# Fitting a nanobody to a strand-rich site on 2-oxoglutarate carboxylase

A surface made largely of β-strands poses a mixed chemical problem: backbone groups need hydrogen-bond partners, nonpolar side chains favor burial, and the charges between them need water or a counter-charge. Here that surface belongs to the large subunit of 2-oxoglutarate carboxylase from Bacteroidia, possibly a single domain of it. All structures and binding effects below are computed predictions, not laboratory observations.

Target sequence: MEKKHQQEEYVDFVVTARKYKTLLTAKYKSRPMWHKPSAGDVVSHLPGTIIKIMVEEGQAVEAGQLLLIHEAMKMQNRVVAPISGVVVELNVKEGDKITKNHLMVKIESK

Starting nanobody: EVQLVESGGGVVQPGGSLRLSCAASGFTFRRYDMYWYRQAAGIERELIASIFYRGPASYVKSVKGRFTISRDNSENTMYLQMNSLRAEDTGLYYCAKPGGDSSGPSGYFTPVNDYWGQGTLVTVSS

Predicted complex (target, then binder):
Amino acid sequence: MEKKHQQEEYVDFVVTARKYKTLLTAKYKSRPMWHKPSAGDVVSHLPGTIIKIMVEEGQAVEAGQLLLIHEAMKMQNRVVAPISGVVVELNVKEGDKITKNHLMVKIESK
Amino acid sequence: EVQLVESGGGVVQPGGSLRLSCAASGFTFRRYDMYWYRQAAGIERELIASIFYRGPASYVKSVKGRFTISRDNSENTMYLQMNSLRAEDTGLYYCAKPGGDSSGPSGYFTPVNDYWGQGTLVTVSS
């Protein structure tokens, strides 16, 4: 029985990538079109404080990869890349207090 | 049944190196992002490095260029190679596995029921 192989394939598609893709799809389908939004825009959904930044401008990232830690509602949330690409804007610094709907990171696909 | 066991800590002089290991069991290791945190005395744990399940690594600024996170999925083990150690690197080093999917705003993952090891102590003393 080669259960290890099937478990590896199933979990790879279900745990990280599938959950992330589902959340990304729902988010972008429900957004109003009032600026030239792109799939690579990482916008805050809550007010809070930027605790850690894990990437730099110019860095290549993959969809689902950790970008930063945003403390909101007294919880340190992991904020991840919605698409694979290059970080072209990093609009926050550690310690920043940000409002809802702040463009924190912009990623452009290549 | 998830277990994480850190090892490789010790006492080292400034400028020295250590390699930490995190042996994982009780879950399908290759499917998960993994993290290294550290905790200095009297301070909350802080995230210092992450490794995406597909391999790319990310680091906080204070360790970038000095520390290297890596994983060996055939051994269910994550590593942290620490070079050019400084006194401020002293602390307990924990590996962490995220809990399952969390509910929250799109693209946000709240660490609920994350799994932690016992920690391994690193002391950098002059």

Numbering is sequential along each chain, and residues belong to the binder unless marked as the target's. Initially, Tyr35, Tyr37, Phe109 and Asp114 surround target Arg78, while CDR2 lies against target Met54, Glu62, Gly64 and Gln65. Each mutant is built on and compared with the reference, the best design so far.

## Arg31Asp/Phe109Tyr

Problem: What follows from reversing a CDR1 charge and adding a CDR3 hydroxyl?

Solution: The pair is predicted to weaken binding greatly, so the reference stays. Arg31 has no stable target contact, while Phe109 pairs backbones with target Arg78 and touches target Val80. The mutant cannot be placed reliably, so contacts cannot assign blame.

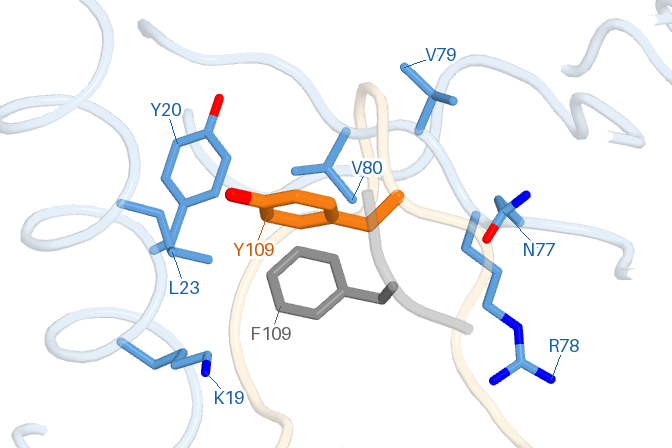
Phe109Tyr laid onto the reference pose near target Arg78 and Val80, with the old side chain gray, the new orange and target residues blue. In every panel, a dashed line is a polar contact in that particular model; the text goes by what most predictions agree on, which may be fewer bonds.

## Arg31Lys/Asp33Pro/Tyr59Lys

Problem: How do two lysines and a proline fare across CDR1 and CDR2?

Solution: They are expected to hurt badly and are dropped. Asp33 only grazes target Gly64, as Tyr59 does target Ile53 and Met54. The new pose is uncertain, although proline could plausibly distort CDR1.

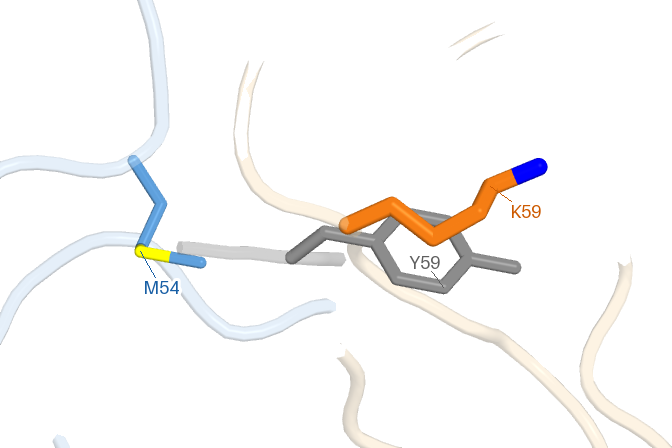
Tyr59Lys beside target Met54.

## Pro98Glu

Problem: Does an acid at the base of CDR3 matter?

Solution: Predicted binding is about the same, and proline stays. Its faint contact with target Arg78 disappears, while a shifted pose lets Arg54 form a salt bridge with target Glu62 and Phe109 reach target Val79. Gains and costs may cancel.

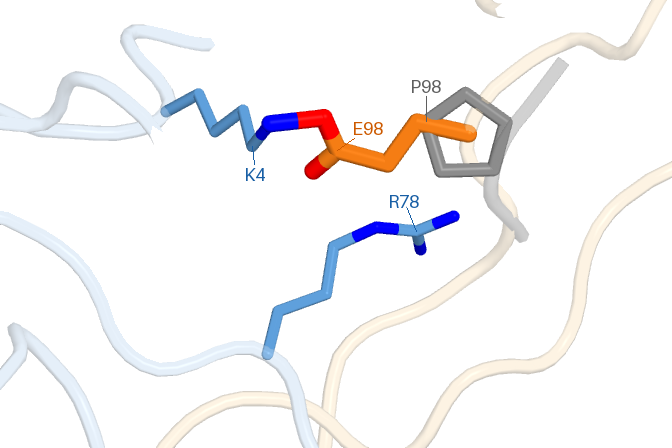
Pro98Glu with target Lys4 and Arg78, the old binder laid onto the new pose.

## Ala57Leu/Ser106Met

Problem: What do larger nonpolar side chains do at lightly engaged positions?

Solution: This mutant is expected to be a weaker binder and is set aside. Ala57 in CDR2 skims target Gln59 and Gln65, and Ser106 in CDR3 skims target His45. These polar neighbors may suit greasy groups poorly, but no dependable pose confirms it.

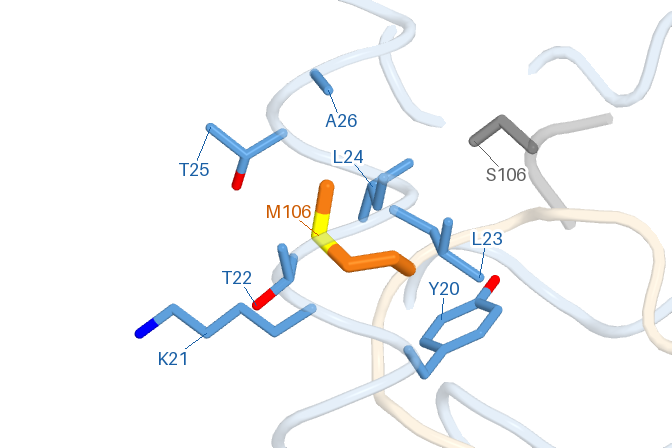
Ser106Met laid onto the reference pose, with target Tyr20 through Ala26.

## Ser50Met/Tyr59Trp

Problem: How does CDR2 respond to added bulk at both ends?

Solution: The modelled interface deteriorates, leaving the reference unchanged. Both original residues brush target Met54, and Ser50 also brushes target Leu66. Crowding is possible, though the mutant's placement is unresolved.

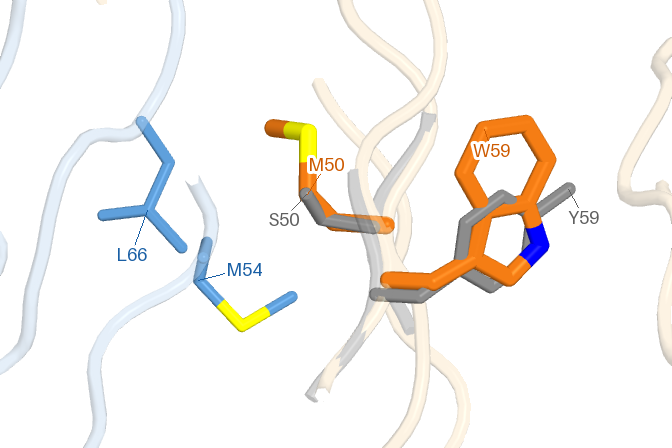
Ser50Met/Tyr59Trp near target Met54 and Leu66.

## Phe109Tyr

Problem: What does the CDR3 hydroxyl do alone?

Solution: It is predicted to strengthen binding, and this mutant becomes the reference. The pose shifts: residue 109 leaves target Arg78 and Val80 to lie against target His70, Asn77 and Val79, hydrogen-bonding to the histidine. Tyrosine probably suits this partly polar patch by combining a ring with a hydroxyl. Tyr108 also gains contact with target Val80, and Arg54 a salt bridge with target Glu62. By comparison, the first mutant's loss points to Arg31Asp.

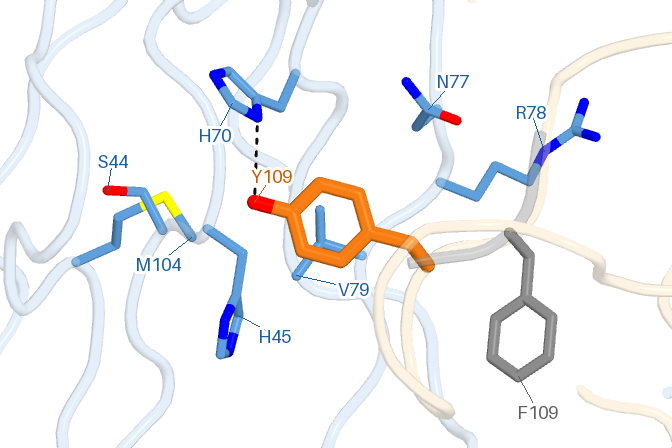
Phe109Tyr among target His70, Asn77 and Val79.

## Ser58Ala

Problem: What is this CDR2 hydroxyl worth?

Solution: Expected affinity hardly moves, and serine stays. Alanine loses the hydrogen bond to target Gln65 but still touches target Met54. That bond may be worth little more than one to water.

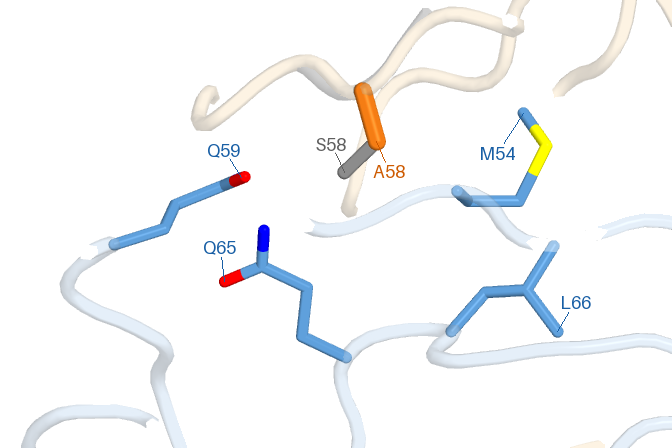
Ser58Ala near target Met54 and Gln65.

## Tyr32Lys/Tyr35Trp/Ser58Val

Problem: What happens when two CDR1 tyrosines change and position 58 branches?

Solution: The combination is expected to reduce affinity sharply and is dropped. Trp35 still meets target Arg78 and Val58 target Met54, but their predecessors' hydrogen bonds to target Arg78 and Gln65 vanish. Pro56 also loses target Glu62, while position 32 has no lasting contact either way. Since alanine loses the same bond at 58 harmlessly, added bulk or the CDR1 changes seem likelier causes.

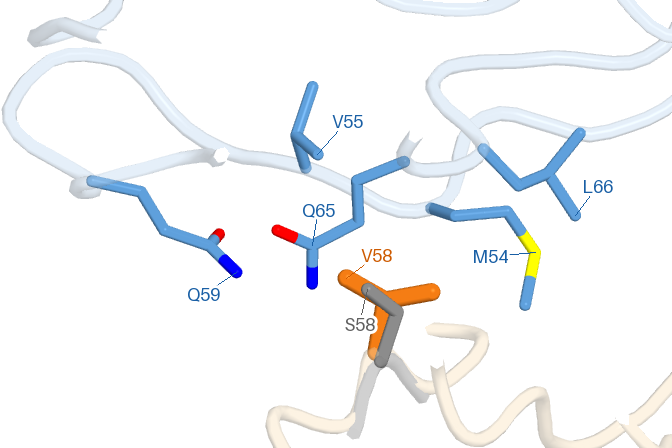
Ser58Val near target Met54, Gln65 and Leu66.

## Arg54His

Problem: How does histidine compare with arginine in CDR2?

Solution: Histidine is predicted to weaken binding, so arginine stays. The salt bridge with target Glu62 becomes a hydrogen bond. Shorter and mostly neutral, histidine probably complements the carboxylate less well, and a new bond from Ser58 to the backbone of target Leu66 does not compensate.

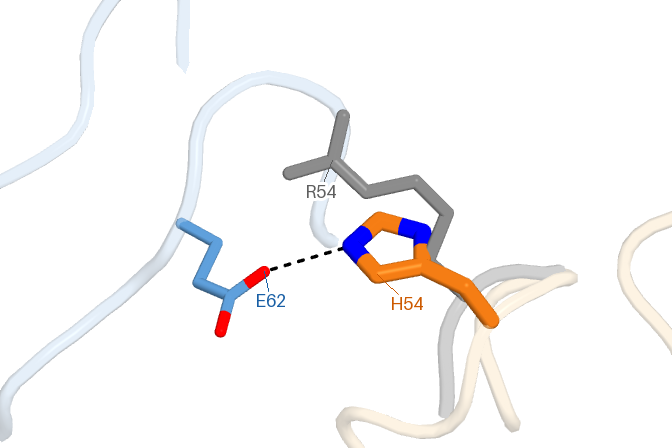
Arg54His beside target Glu62, the old binder laid onto the new pose.

## Pro56Ile/Tyr108Leu/Tyr109Phe

Problem: What comes of making three contact residues more hydrophobic?

Solution: The modelled interface deteriorates severely, and the reference stands. Pro56 touches target Glu62, Tyr108 covers target Val42 and Val80 and bonds to the backbone of target Val43, and Tyr109 bonds to target His70. Losing both hydroxyls may matter, but the mutant has no trustworthy pose.

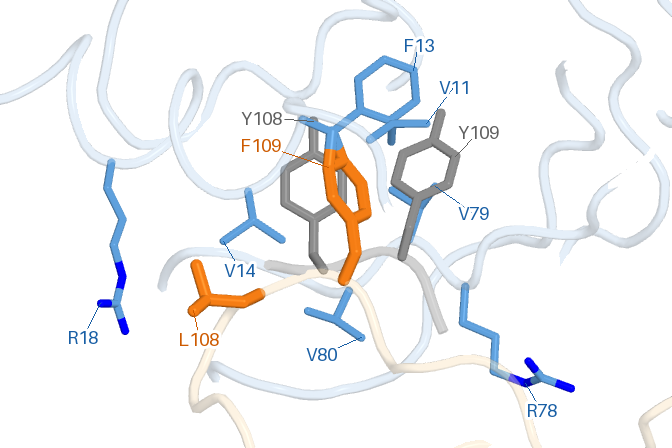
Tyr108Leu/Tyr109Phe with target Arg78, Val79 and Val80.

## Ala57Ser/Gly107Ala/Val112Thr

Problem: How do three small replacements in CDR2 and CDR3 add up?

Solution: Together they are expected to hurt, and none is kept. Val112 pairs backbones with target Gln76 and lies along target Gln76 through Arg78, whereas threonine retains only the arginine contact. That loss may outweigh Ala107's light touch on target Arg78 and new hydrogen bonds from Ser57 and Ser58 to target Gln65 and Leu66.

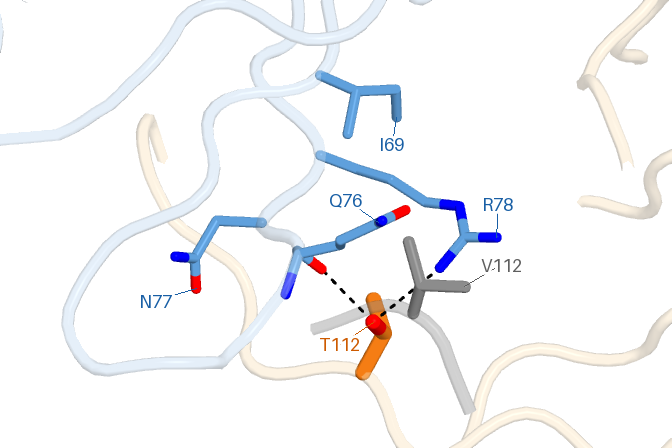
Val112Thr beside target Gln76, Asn77 and Arg78.

## Phe52Thr/Pro56Ala/Pro105Arg

Problem: What results from trimming CDR2 and adding a CDR3 arginine?

Solution: This mutant is expected to be a much stronger binder and becomes the reference. Of Phe52's contacts with target Glu62, Gly64 and Gln65, threonine keeps only the last. Ala56 retains target Glu62 and adds target Gln65, and the previously unengaged position 105 grazes target Gly64 and Val80. Ser50 now rests against target Leu66, Ser58 bonds to that leucine's backbone, and the Ala57 backbone bonds to target Gln65. Smaller side chains may let CDR2 settle closer, although no single replacement can take the credit.

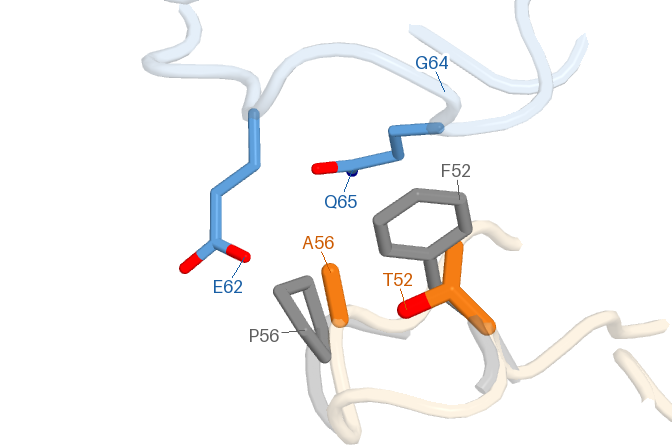
Phe52Thr/Pro56Ala near target Glu62, Gly64 and Gln65, the old binder laid onto the new pose.

## Tyr115Phe

Problem: Does the hydroxyl at the end of CDR3 contribute?

Solution: The modelled interface is essentially unchanged, and tyrosine stays. Neither ring contacts the target consistently, which probably explains the indifference.

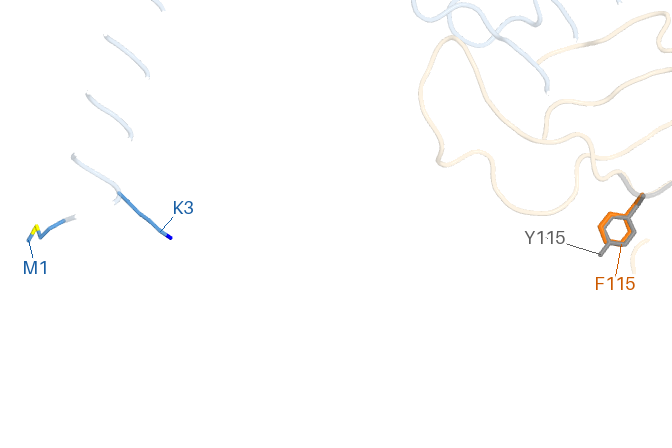
Tyr115Phe with target Met1 and Lys3.

## Ser58Ala/Thr110Ile

Problem: What if a hydroxyl-bearing residue in each of CDR2 and CDR3 turns nonpolar?

Solution: The pair is expected to enhance affinity and is carried forward. Ile110 keeps threonine's backbone pairing with target Arg78 and adds contact with target Val80. Ala58 keeps target Met54 but gives up target Gln65 and Leu66, and Ala56, Tyr59 and Lys64 also shed contacts. Ser58Ala alone is neutral in an earlier reference, so isoleucine's nonpolar contact is the likelier benefit, though it is not tested alone.

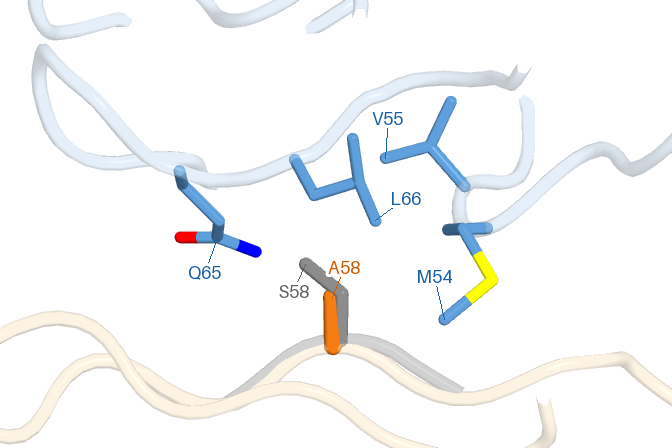
Ser58Ala beside target Met54, Gln65 and Leu66.

## Ala58Val/Tyr109Trp/Asp114Tyr

Problem: How does enlarging three interface residues play out?

Solution: It is predicted to weaken binding drastically, and the reference holds. Tyr109 nestles among target Ser44, His45, His70, Asn77, Val79 and Met104, and Asp114 forms a salt bridge with target Arg78. The replacements remove a bonding hydroxyl and a charge, both plausible costs, but the resulting geometry is uncertain.

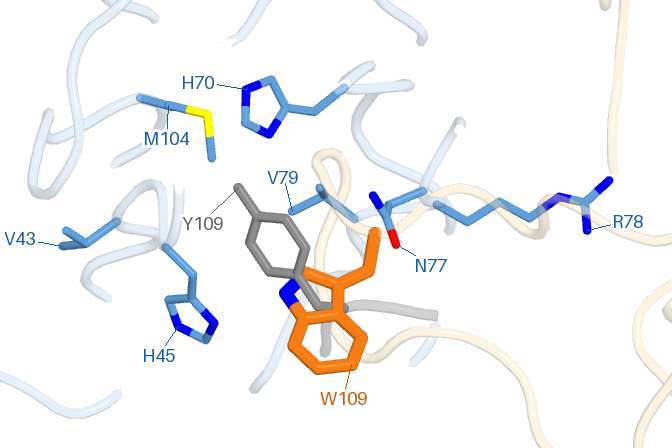
Tyr109Trp laid onto the reference pose among target His45, His70 and Met104.

## Ser50Trp/Tyr108Asn/Val112Ala

Problem: What does shifting bulk from CDR3 to CDR2 do?

Solution: A far weaker binder is expected, so nothing is kept. Ser50 abuts target Leu66, Tyr108 covers target Val42, Val80 and Pro82, and Val112 lines target Gln76 through Arg78. With no reliable pose, crowding at 50 and lost CDR3 packing remain conjectures.

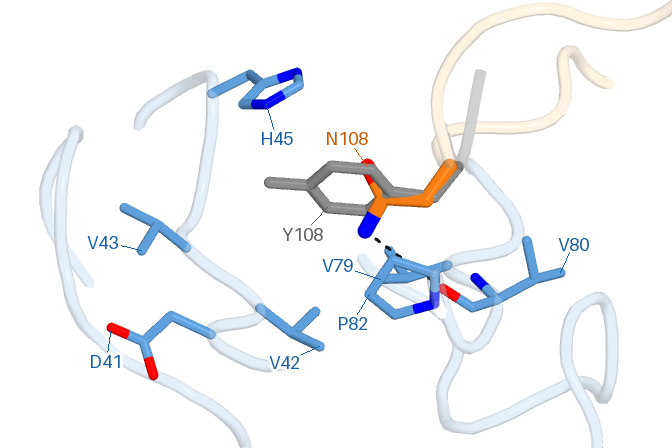
Tyr108Asn near target Val42, Val80 and Pro82.

## Ala58Phe/Val112Phe

Problem: How do aromatic rings compare with two small aliphatic groups?

Solution: The rings are expected to reduce affinity greatly and are dropped. Residue 58 moves from target Met54 to target Glu62, Gly64 and Gln65, and Ser50, Thr52 and Ala56 lose contacts, although Leu47 gains target Leu66. Phe112 keeps its backbone bond but loses target Asn77. The added bulk may pry CDR2 away.

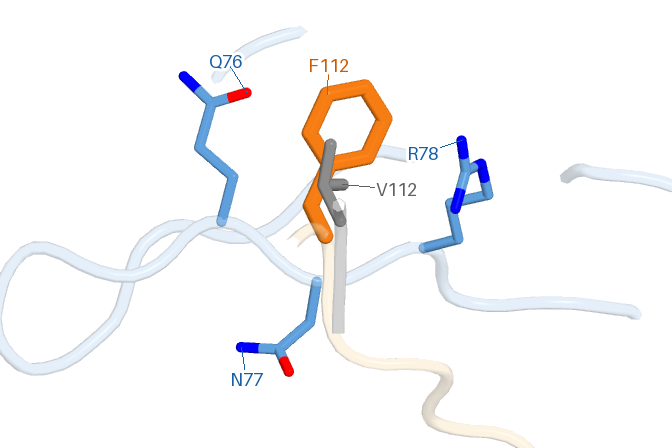
Val112Phe against target Gln76, Asn77 and Arg78.

## Ala57Ser/Ile110Lys

Problem: What do polar side chains do at two backbone-bonded positions?

Solution: The modelled interface deteriorates markedly, and the reference stays. Both positions keep their contacts, with target Gln65 and with target Arg78 and Val80, while Arg105 loses its bond to the backbone of target Gly64. Contacts explain little of so large a drop, though Lys110 might repel target Arg78.

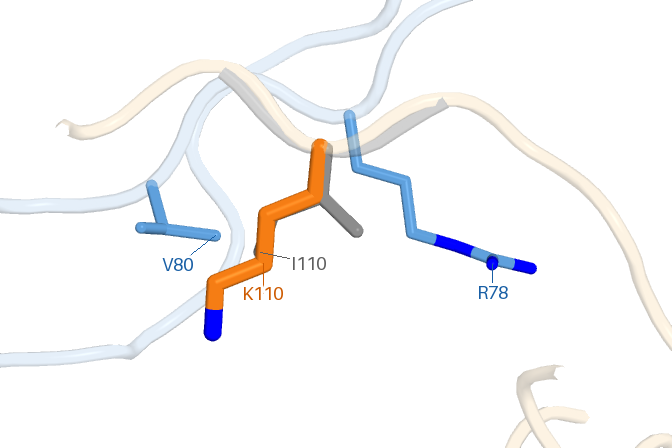
Ile110Lys beside target Arg78 and Val80.

## What this target wants

The best design carries Phe52Thr/Pro56Ala/Ser58Ala/Pro105Arg/Phe109Tyr/Thr110Ile and is predicted to bind far more strongly than the start.

Final sequence: EVQLVESGGGVVQPGGSLRLSCAASGFTFRRYDMYWYRQAAGIERELIASITYRGAAAYVKSVKGRFTISRDNSENTMYLQMNSLRAEDTGLYYCAKPGGDSSGRSGYYIPVNDYWGQGTLVTVSS

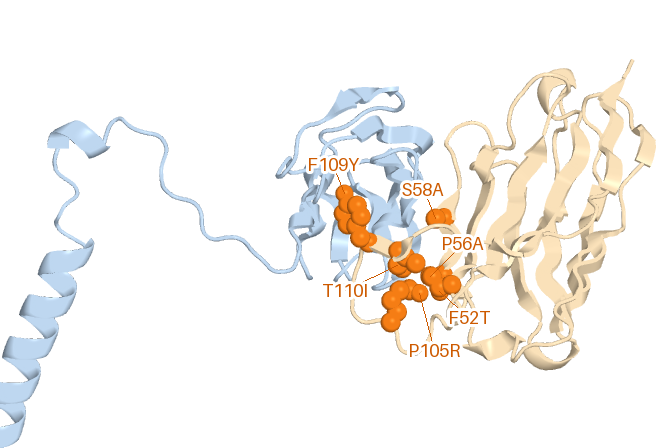
The final complex, with the target pale blue, the binder pale orange and side chains that differ from the start as orange spheres.

The predictions favor a CDR3 whose backbone at 108, 110 and 112 pairs with target Val80, Arg78 and Gln76, with tyrosine, isoleucine and valine supplying nonpolar cover. Single replacements support tyrosine at 109, bonding to target His70, and arginine at 54, although its salt bridge is not among the final contacts. Tyr35, Tyr37 and the acidic Asp114 surround target Arg78, while framework Glu46 pairs with target Lys52, and Leu47 and Val60 cover target Met54.

In CDR2, the predictions favor small residues at 50, 52, 56, 57 and 58, close to target Met54, Glu62, Gln65 and Leu66. They disfavor bulk at 50 and 58, an acid at 31, lysine at 110, and giving up Tyr108, Tyr109, Val112 or Asp114. These cautions come from combined replacements, so each is individually less certain.